The target is a DUF1934 family protein from Carnobacteriaceae.

Target sequence: MRKVKINFISTIKQENVLKVKKEYIGHLIEKNHCYYLRYKDAEYGKVTVKYDKVTHTITCLWENHHVKRMVFSMEYVTEMLYQLPQSHLLLDVHTMMLNVDIFEDLLKKIVFAYQLKEKDDIFGEYTIQYDIRPC

Starting nanobody, numbered sequentially along the chain: QVQLVQSGGGLVQAGGSLRLSCAASVRLPSLALLGWYRQAPGKQRELVADITSSGITNYADSGKGRFTISRDNAKNTVYLQMNRLKPEDTAVYYCHAVDLSSRFKDAWGQGTQVTVSS

Backbone model:
């Protein structure tokens, strides 16, 4: 477990463009071909970002969110479950780009882009970037 | 954040009808889910109905067969038509939207009182 500084950038394109930038102090864990980035967000609680080197997939987990889990893969479409009291929304996640920079066994950067879709309807395009530094 | 402005509540006798309206600050097709919840005194907020951007509807059992959710994209408004109202339908009704452009946050209308007298 290593303490890290995390720069987070989220770009959301729908009708308008929204960019969110945040900075966190968190931990980086390497175990069994996987990297785990863990931090706490003021709104979403504990966040885990897992990169699996074997499958080339990203898994995001949020403690306090309508969306508990998302999976990103260049090889197949995944599903996002948006949970509500007595209801839910299922959307398809189409991963358009997934790049990971590892230098000397340290996870340095994660960038991925995706679309959320219901059938043929696209709700927007999303780009997520993590820059990670030892601290 | 999406703003949701409600209208259409009030007092009605049992067996009557009301139509609730909710105007959105963004175009309705950009909202992944639109819906109505209600909260009676001393109870938890509960789903009444919701509708996806593609038009798929979901109704809670309490209003099934009596309530209809619909949307009018040209008027930027979602509706709840409530027929054959019962005293147990008395509650504050809230419009709700899922806006995927706000880091997956949802939005709520201000609420409107519906009172059904016997």
């Amino acid at each position: 477990m290593r303490k890290v500084k995390i720069n987070f950038i989220s770009t959301i394109k729908q009708e308008n463009v929204l960019k969110v930038k945040k900075e966190y102090i968190g931990h980086l864990i390497e175990k069994n071909h996987c990297y785990y980035l863990r931090y706490k967000d003021a709104e979403y609680g504990k966040v885990t970002v897992k990169y699996d080197k074997v499958t080339h997939t990203i898994t995001c987990l949020w403690e306090n969110h309508h969306v508990k889990r998302m999976v990103f893969s260049m090889e197949y479409v995944t599903e996002m479950l948006y949970q509500l009291p007595q209801s839910h929304l299922l959307l398809d996640v189409h991963t358009m780009m997934l790049n990971v920079d590892i230098f000397e066994d340290l996870l340095k950067k994660i960038v991925f882009a995706y679309q959320l879709k219901e059938k043929d309807d696209i709700f927007g395009e999303y780009t997520i970037q993590y820059d990670i530094r030892p601290c | 954040q999406v703003q949701l402005v409600q209208s259409g509540g009030g007092l009605v006798q049992a067996g009557g009808s009301l139509r609730l309206s909710c105007a959105a600050s963004v175009r309705l097709p950009s909202l992944a889910l639109l819906g109505w919840y209600r909260q009676a005194p001393g109870k938890q907020r509960e789903l009444v109905a919701d509708i996806t951007s593609s038009g798929i509807t979901n109704y809670a059992d309490s209003g099934k067969g009596r309530f209809t959710i619909s949307r009018d994209n040209a008027k930027n408004t979602v509706y709840l038509q409530m027929n054959r109202l019962k005293p147990e339908d008395t509650a504050v009704y809230y419009c709700h939207a899922v806006d995927l452009s706000s880091r997956f946050k949802d939005a709520w209308g201000q609420g409107t009182q519906v009172t059904v007298s016997s």

All structures and binding changes here come from a computational model, and none has been measured.

With L33F in CDR1, the binder is predicted to bind the target less tightly. The leucine rests against target L89, and the phenylalanine reaches both L89 and L84. The added contact does not explain the decline, though the ring may be too bulky for this spot. The starting design stays.

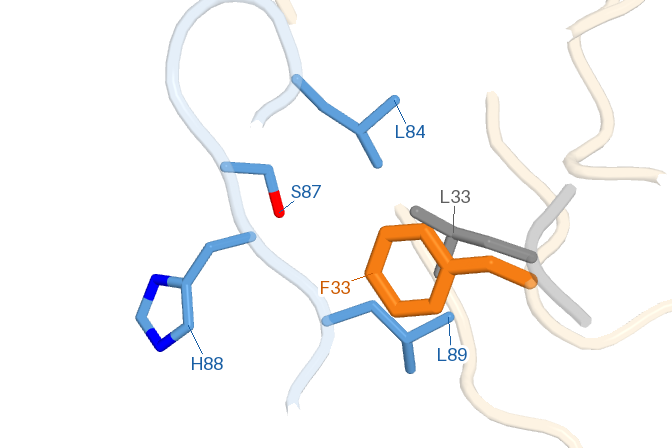
L33F beside target L84, S87, H88 and L89, with the old side chain in gray, the new one in orange and target residues in blue. These views use one predicted model apiece and draw its polar contacts as dashes; the text counts only contacts that most of the models share.

For the S101L variant, predicted affinity holds steady. The CDR3 serine hydrogen-bonds to target Q14 and lies against it. Leucine gives up the bond but touches target I12, Q14 and Y126, so the nonpolar contact may simply offset the polar loss. The swap is not kept.

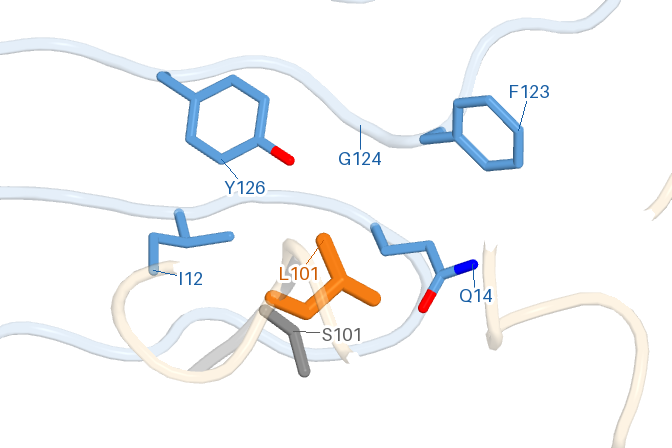
S101L with target I12, Q14, F123 and Y126.

Under P29T, computed affinity is about the same. Proline and threonine both only graze target F123 from CDR1, which probably leaves little to gain or lose. Binder Y37 loses its hydrogen bond to the backbone of target P85 at no evident cost. P29 stays.

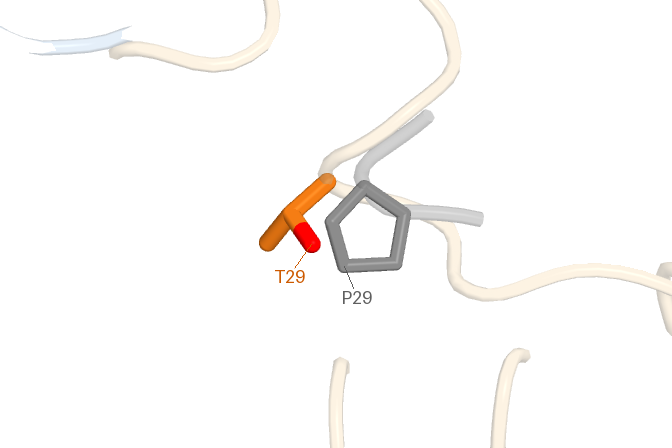
P29T, with no target residue close enough to draw.

Against the best design so far, still the starting one, R103Y ties on predicted affinity. The CDR3 arginine lies against target Y44 and makes backbone hydrogen bonds to Y44 and H65. Tyrosine loses those bonds while spreading over target F8, I12 and Y44. Binder S53 gains a bond to target D121, but binder D106 leaves target H66 and binder F104 leaves target M80. The changes seem to cancel, and R103 stays.

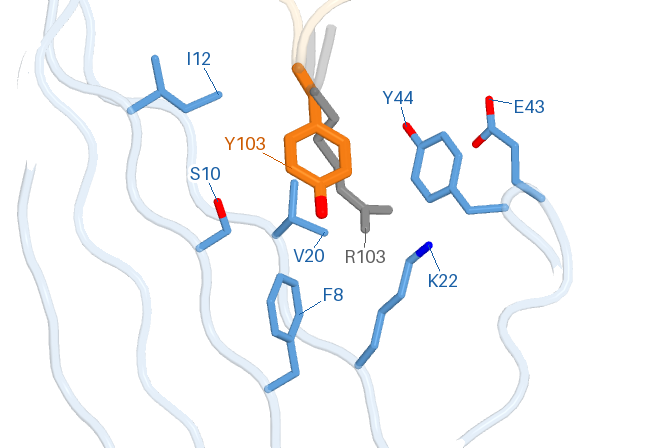
R103Y with target F8, I12, K22, E43 and Y44.

With F104Y, the binder is predicted to bind just as tightly. This CDR3 phenylalanine sits in a largely hydrophobic pocket of target H65, M70, M80, L116 and Y126, with a backbone hydrogen bond to Y82. Tyrosine keeps that bond and the H65 contact, and exchanges the remaining packing for a hydrogen bond to target Y114. A polar partner for the hydroxyl may be what makes it tolerable. F104 stays.

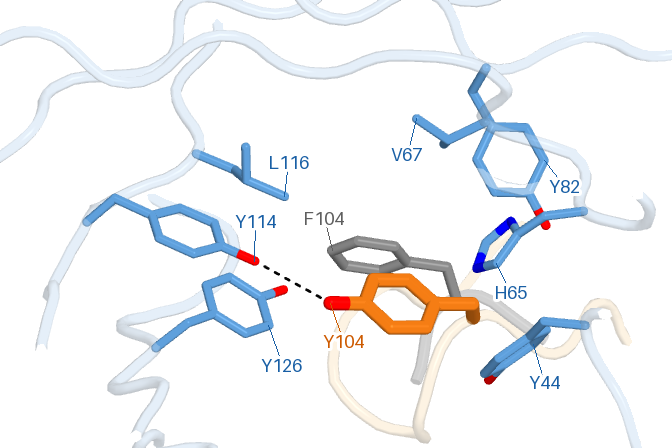
F104Y with target H65, Y82, Y114, L116 and Y126.

For the D106E variant, predicted affinity improves. Both acids hydrogen-bond from CDR3 to target H66, although glutamate no longer packs against it. Binder S54 gains a backbone bond to target E118, while binder Y37 and H96 lose their contacts with target P85 and L84. The longer side chain may reach H66 more comfortably, but the contacts offer no clear explanation. D106E is carried forward.

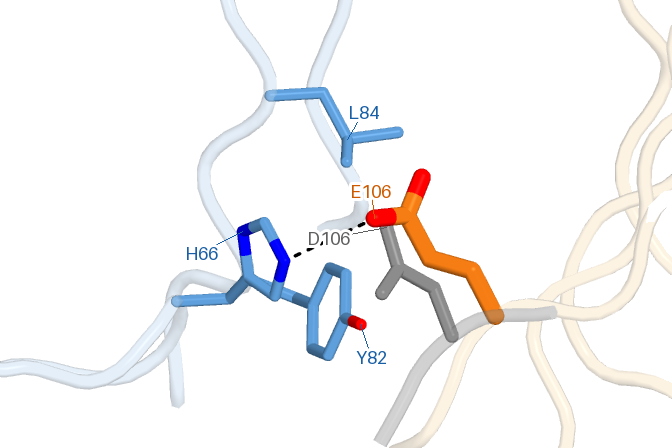
D106E with target H66, Y82 and L84.

Under A32P, modelled affinity holds steady. Alanine in CDR1 touches target F123, and proline adds L89. Binder L33 and H96 pick up packing on target L89 and L84. In CDR2, S53 gains a bond to target E118, but T52 loses its hold on that residue and S54 loses its backbone bond to it. The gains and losses appear to balance, and the swap is not adopted here.

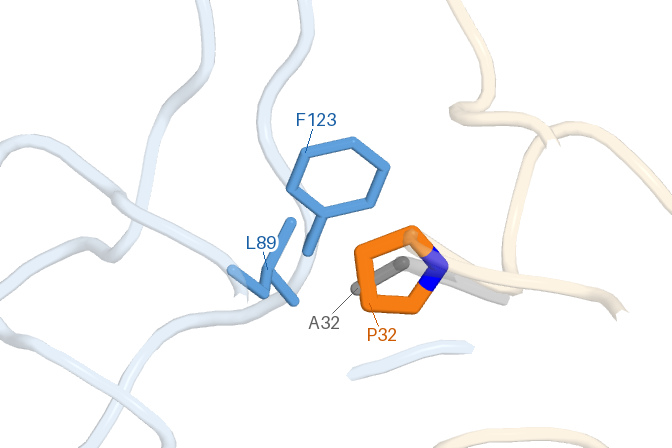
A32P with target L89 and F123.

Against the best design so far, S30L ties on predicted affinity. The CDR1 serine makes a backbone hydrogen bond to target Q14, whereas leucine leans on Q14 and E15 without it. These polar loop residues probably offer little reward for a hydrophobic side chain. S30 stays.

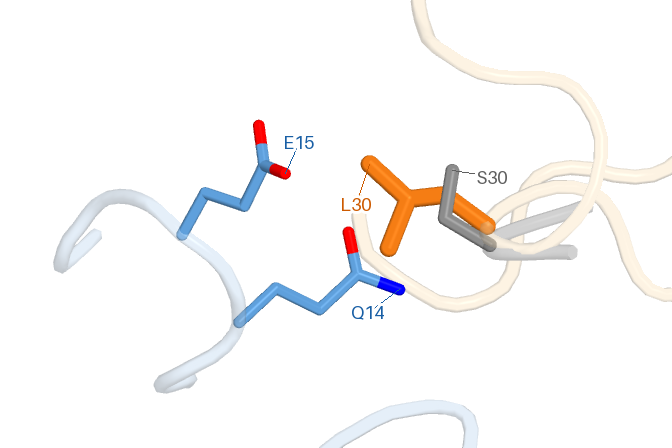
S30L with target Q14 and E15.

With S54L, the binder appears in the model to bind just as tightly. Leucine drops the serine's hydrogen bonds to target E118 and rests against E118 and K119. Neighboring binder S53 picks up a bond to E118, which may cover the loss. S54 stays.

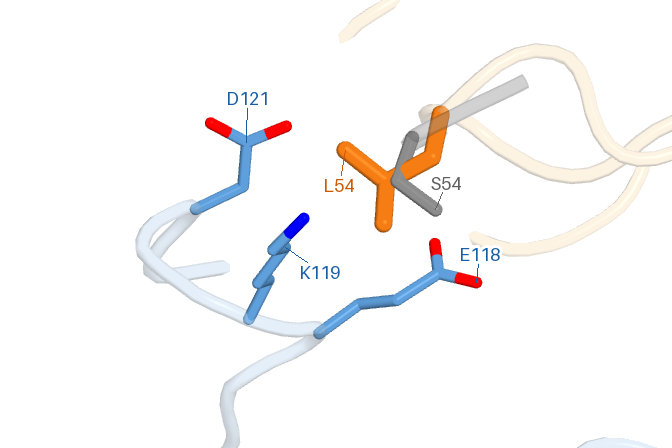
S54L with target E118, K119 and D121.

For L33F, now made alongside E106, predicted affinity declines sharply. Here the leucine only brushes target L84, S87 and L89, while phenylalanine presses on all of them as well as Y82 and H88. Binder T52 shifts from target E118 to L89, and binder N58 gains bonds to target Q86 and S87. Since the ring fares poorly in both backgrounds, the likely reading is that it crowds this stretch of the target, and that more contact need not mean a better fit. L33 stays.

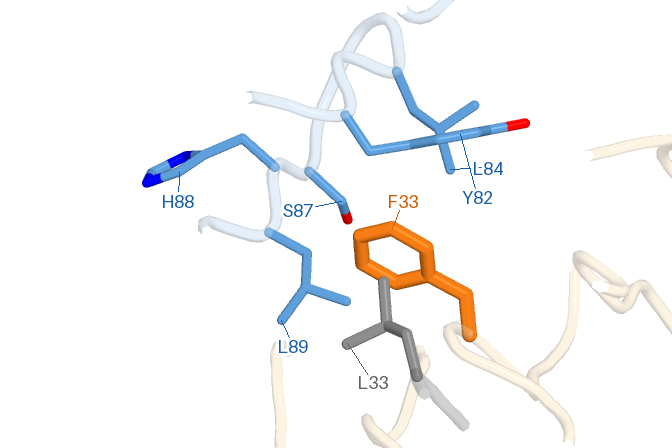
L33F with target Y82, L84, S87, H88 and L89.

Under N58S, computed affinity is essentially unchanged. The CDR2 asparagine only skims target Q86 and S87, and the shorter serine makes no lasting contact, so the position seems to contribute little. The swap is not kept.

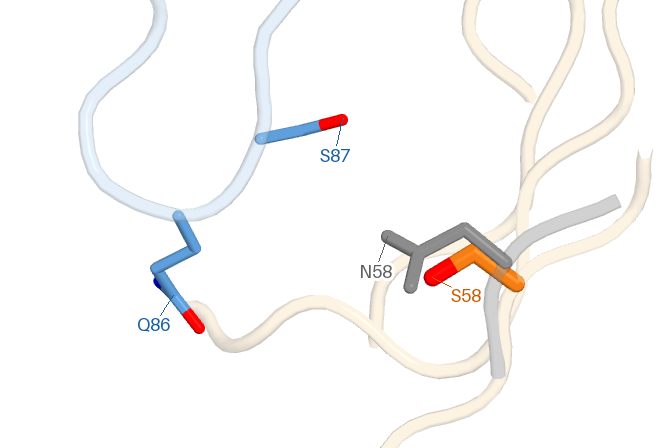
N58S with target Q86 and S87.

Against the best design so far, S102Y wins on predicted affinity. The CDR3 serine has no stable contact with the target, whereas tyrosine lies across I12, L18 and V20. These aliphatic strand residues suit an aromatic ring, and covering them without giving up an existing contact plausibly explains the gain. Binder R103 also gains a salt bridge to target D41, and binder E106 settles against target L84. S102Y is carried forward with D106E.

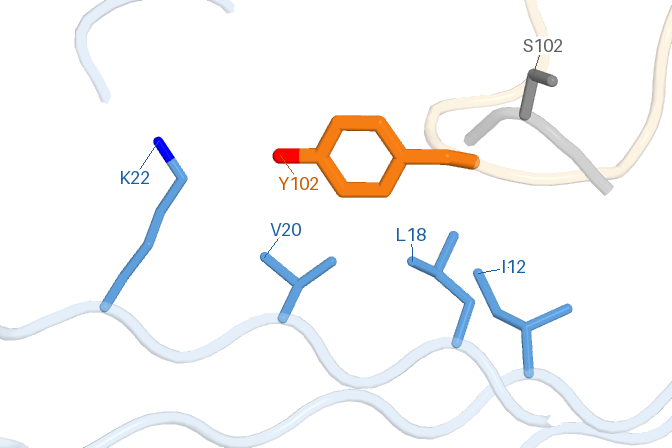
S102Y with target I12, L18, V20 and K22.

With V98F, the binder is predicted to bind far less tightly. Valine packs on target Y82, and phenylalanine extends to L84 too. Further along CDR3, L100 loses its backbone bond to target Y126, and R103 loses its salt bridge to target D41, though it also moves away from the like charge of target K22. The larger side chain probably pushes the loop out of position. V98 stays.

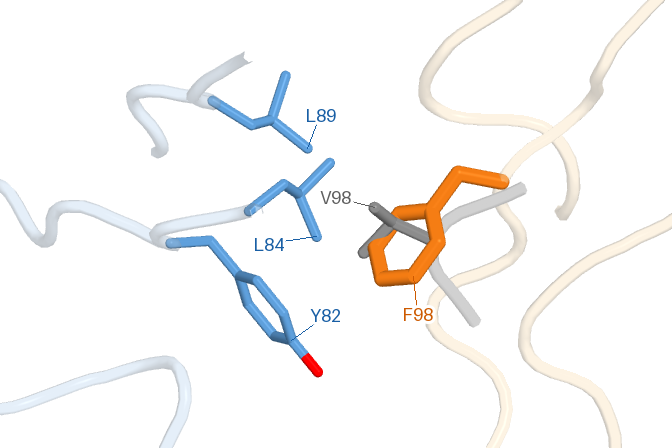
V98F with target Y82, L84 and L89.

For the L31Y variant, predicted affinity holds steady. Both side chains sit in CDR1 at the fringe of target F123, so the ring finds no real surface to cover. Small gains elsewhere, including a backbone bond from binder L100 to target Q14, make no evident difference. L31 stays.

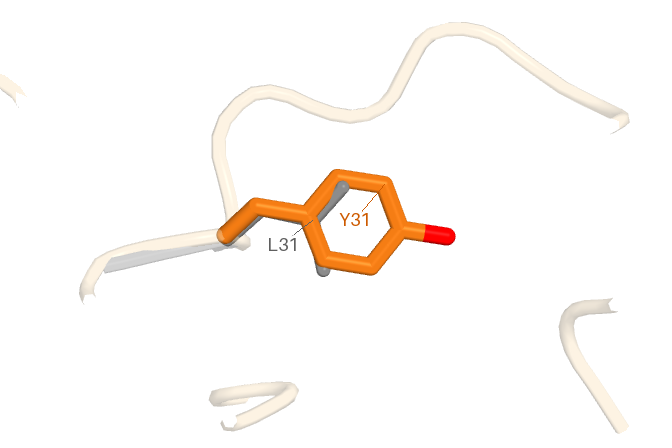
L31Y, with no target residue near enough to show.

Under F104L, predicted affinity goes down steeply. Phenylalanine here packs against target H65, M80, Y82, L116 and Y126. Leucine keeps the backbone bond to Y82 but packs only on H65 and V67. Tyrosine was tolerated at this position, which suggests that the pocket needs a full aromatic ring and that hydrophobicity alone is not enough. F104 stays.

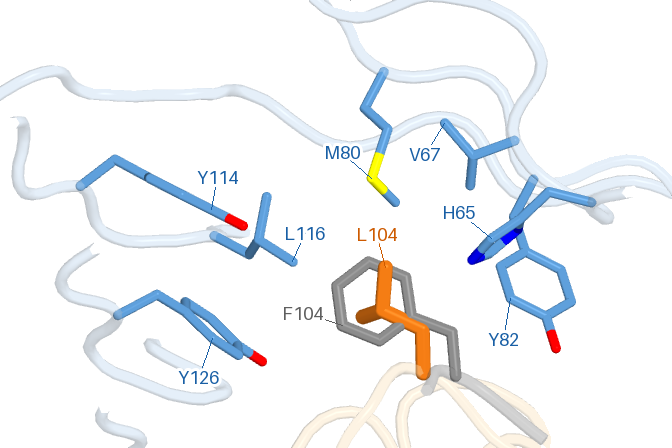
F104L with target H65, V67, M80, Y82, L116 and Y126.

Against the best design so far, which now carries Y102 and E106, A32P wins on predicted affinity. Alanine touches only target F123, while proline nestles among L89, L91 and F123. As before, binder L33 and H96 gain packing and CDR2 loses some of its grip on target E118. The L91 contact is new compared with the earlier tie, as is a backbone bond gained from binder L100 to target Q14. These may tip the balance, and they suggest that a swap's value can depend on the rest of the binder. A32P is kept.

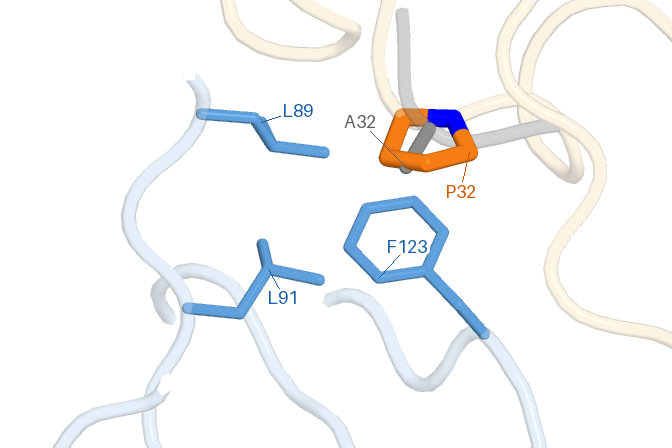
A32P with target L89, L91 and F123.

The best design overall is A32P/S102Y/D106E, predicted with a confident interface and far stronger binding than the starting nanobody.

Final sequence: QVQLVQSGGGLVQAGGSLRLSCAASVRLPSLPLLGWYRQAPGKQRELVADITSSGITNYADSGKGRFTISRDNAKNTVYLQMNRLKPEDTAVYYCHAVDLSYRFKEAWGQGTQVTVSS

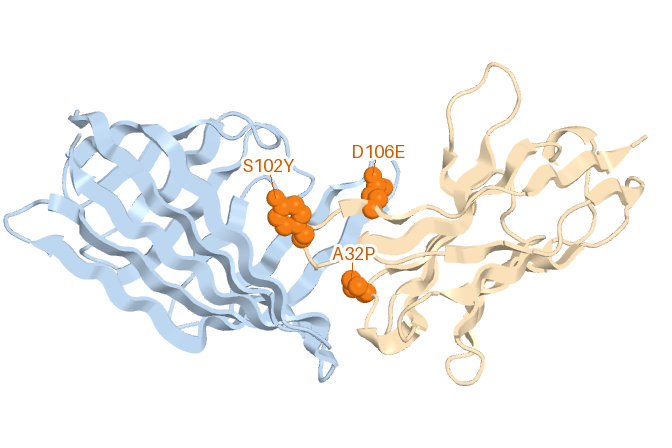
The final complex, with the target in pale blue, the binder in pale orange and the side chains changed by A32P/S102Y/D106E as orange spheres.

For this target, the predictions favor an interface led by CDR3. Binder position 104 needs an aromatic ring for the pocket around target H65, M80, Y82, L116 and Y126, and tyrosine at 102 usefully covers target L18 and V20. In CDR1, a compact proline at 32 suits target L89, L91 and F123 once Y102 and E106 are in place.

Polar contacts surround this core. Glutamate is favored over aspartate at binder 106, facing target H66, and binder R103 and K105 meet the acidic patch of target D41 and E43. Binder D50 bonds to target S87, and the CDR2 serines meet target E118 and D121, although R103 and S54 each prove replaceable in the model.

The predictions argue against phenylalanine at binder 33 or 98, where leucine and valine fit better along target Y82 to L89, and against shrinking 104 to leucine. They show no benefit from trading hydrogen bonds for leucine at binder 30, 54 or 101, or from the swaps at the peripheral positions 29, 31 and 58.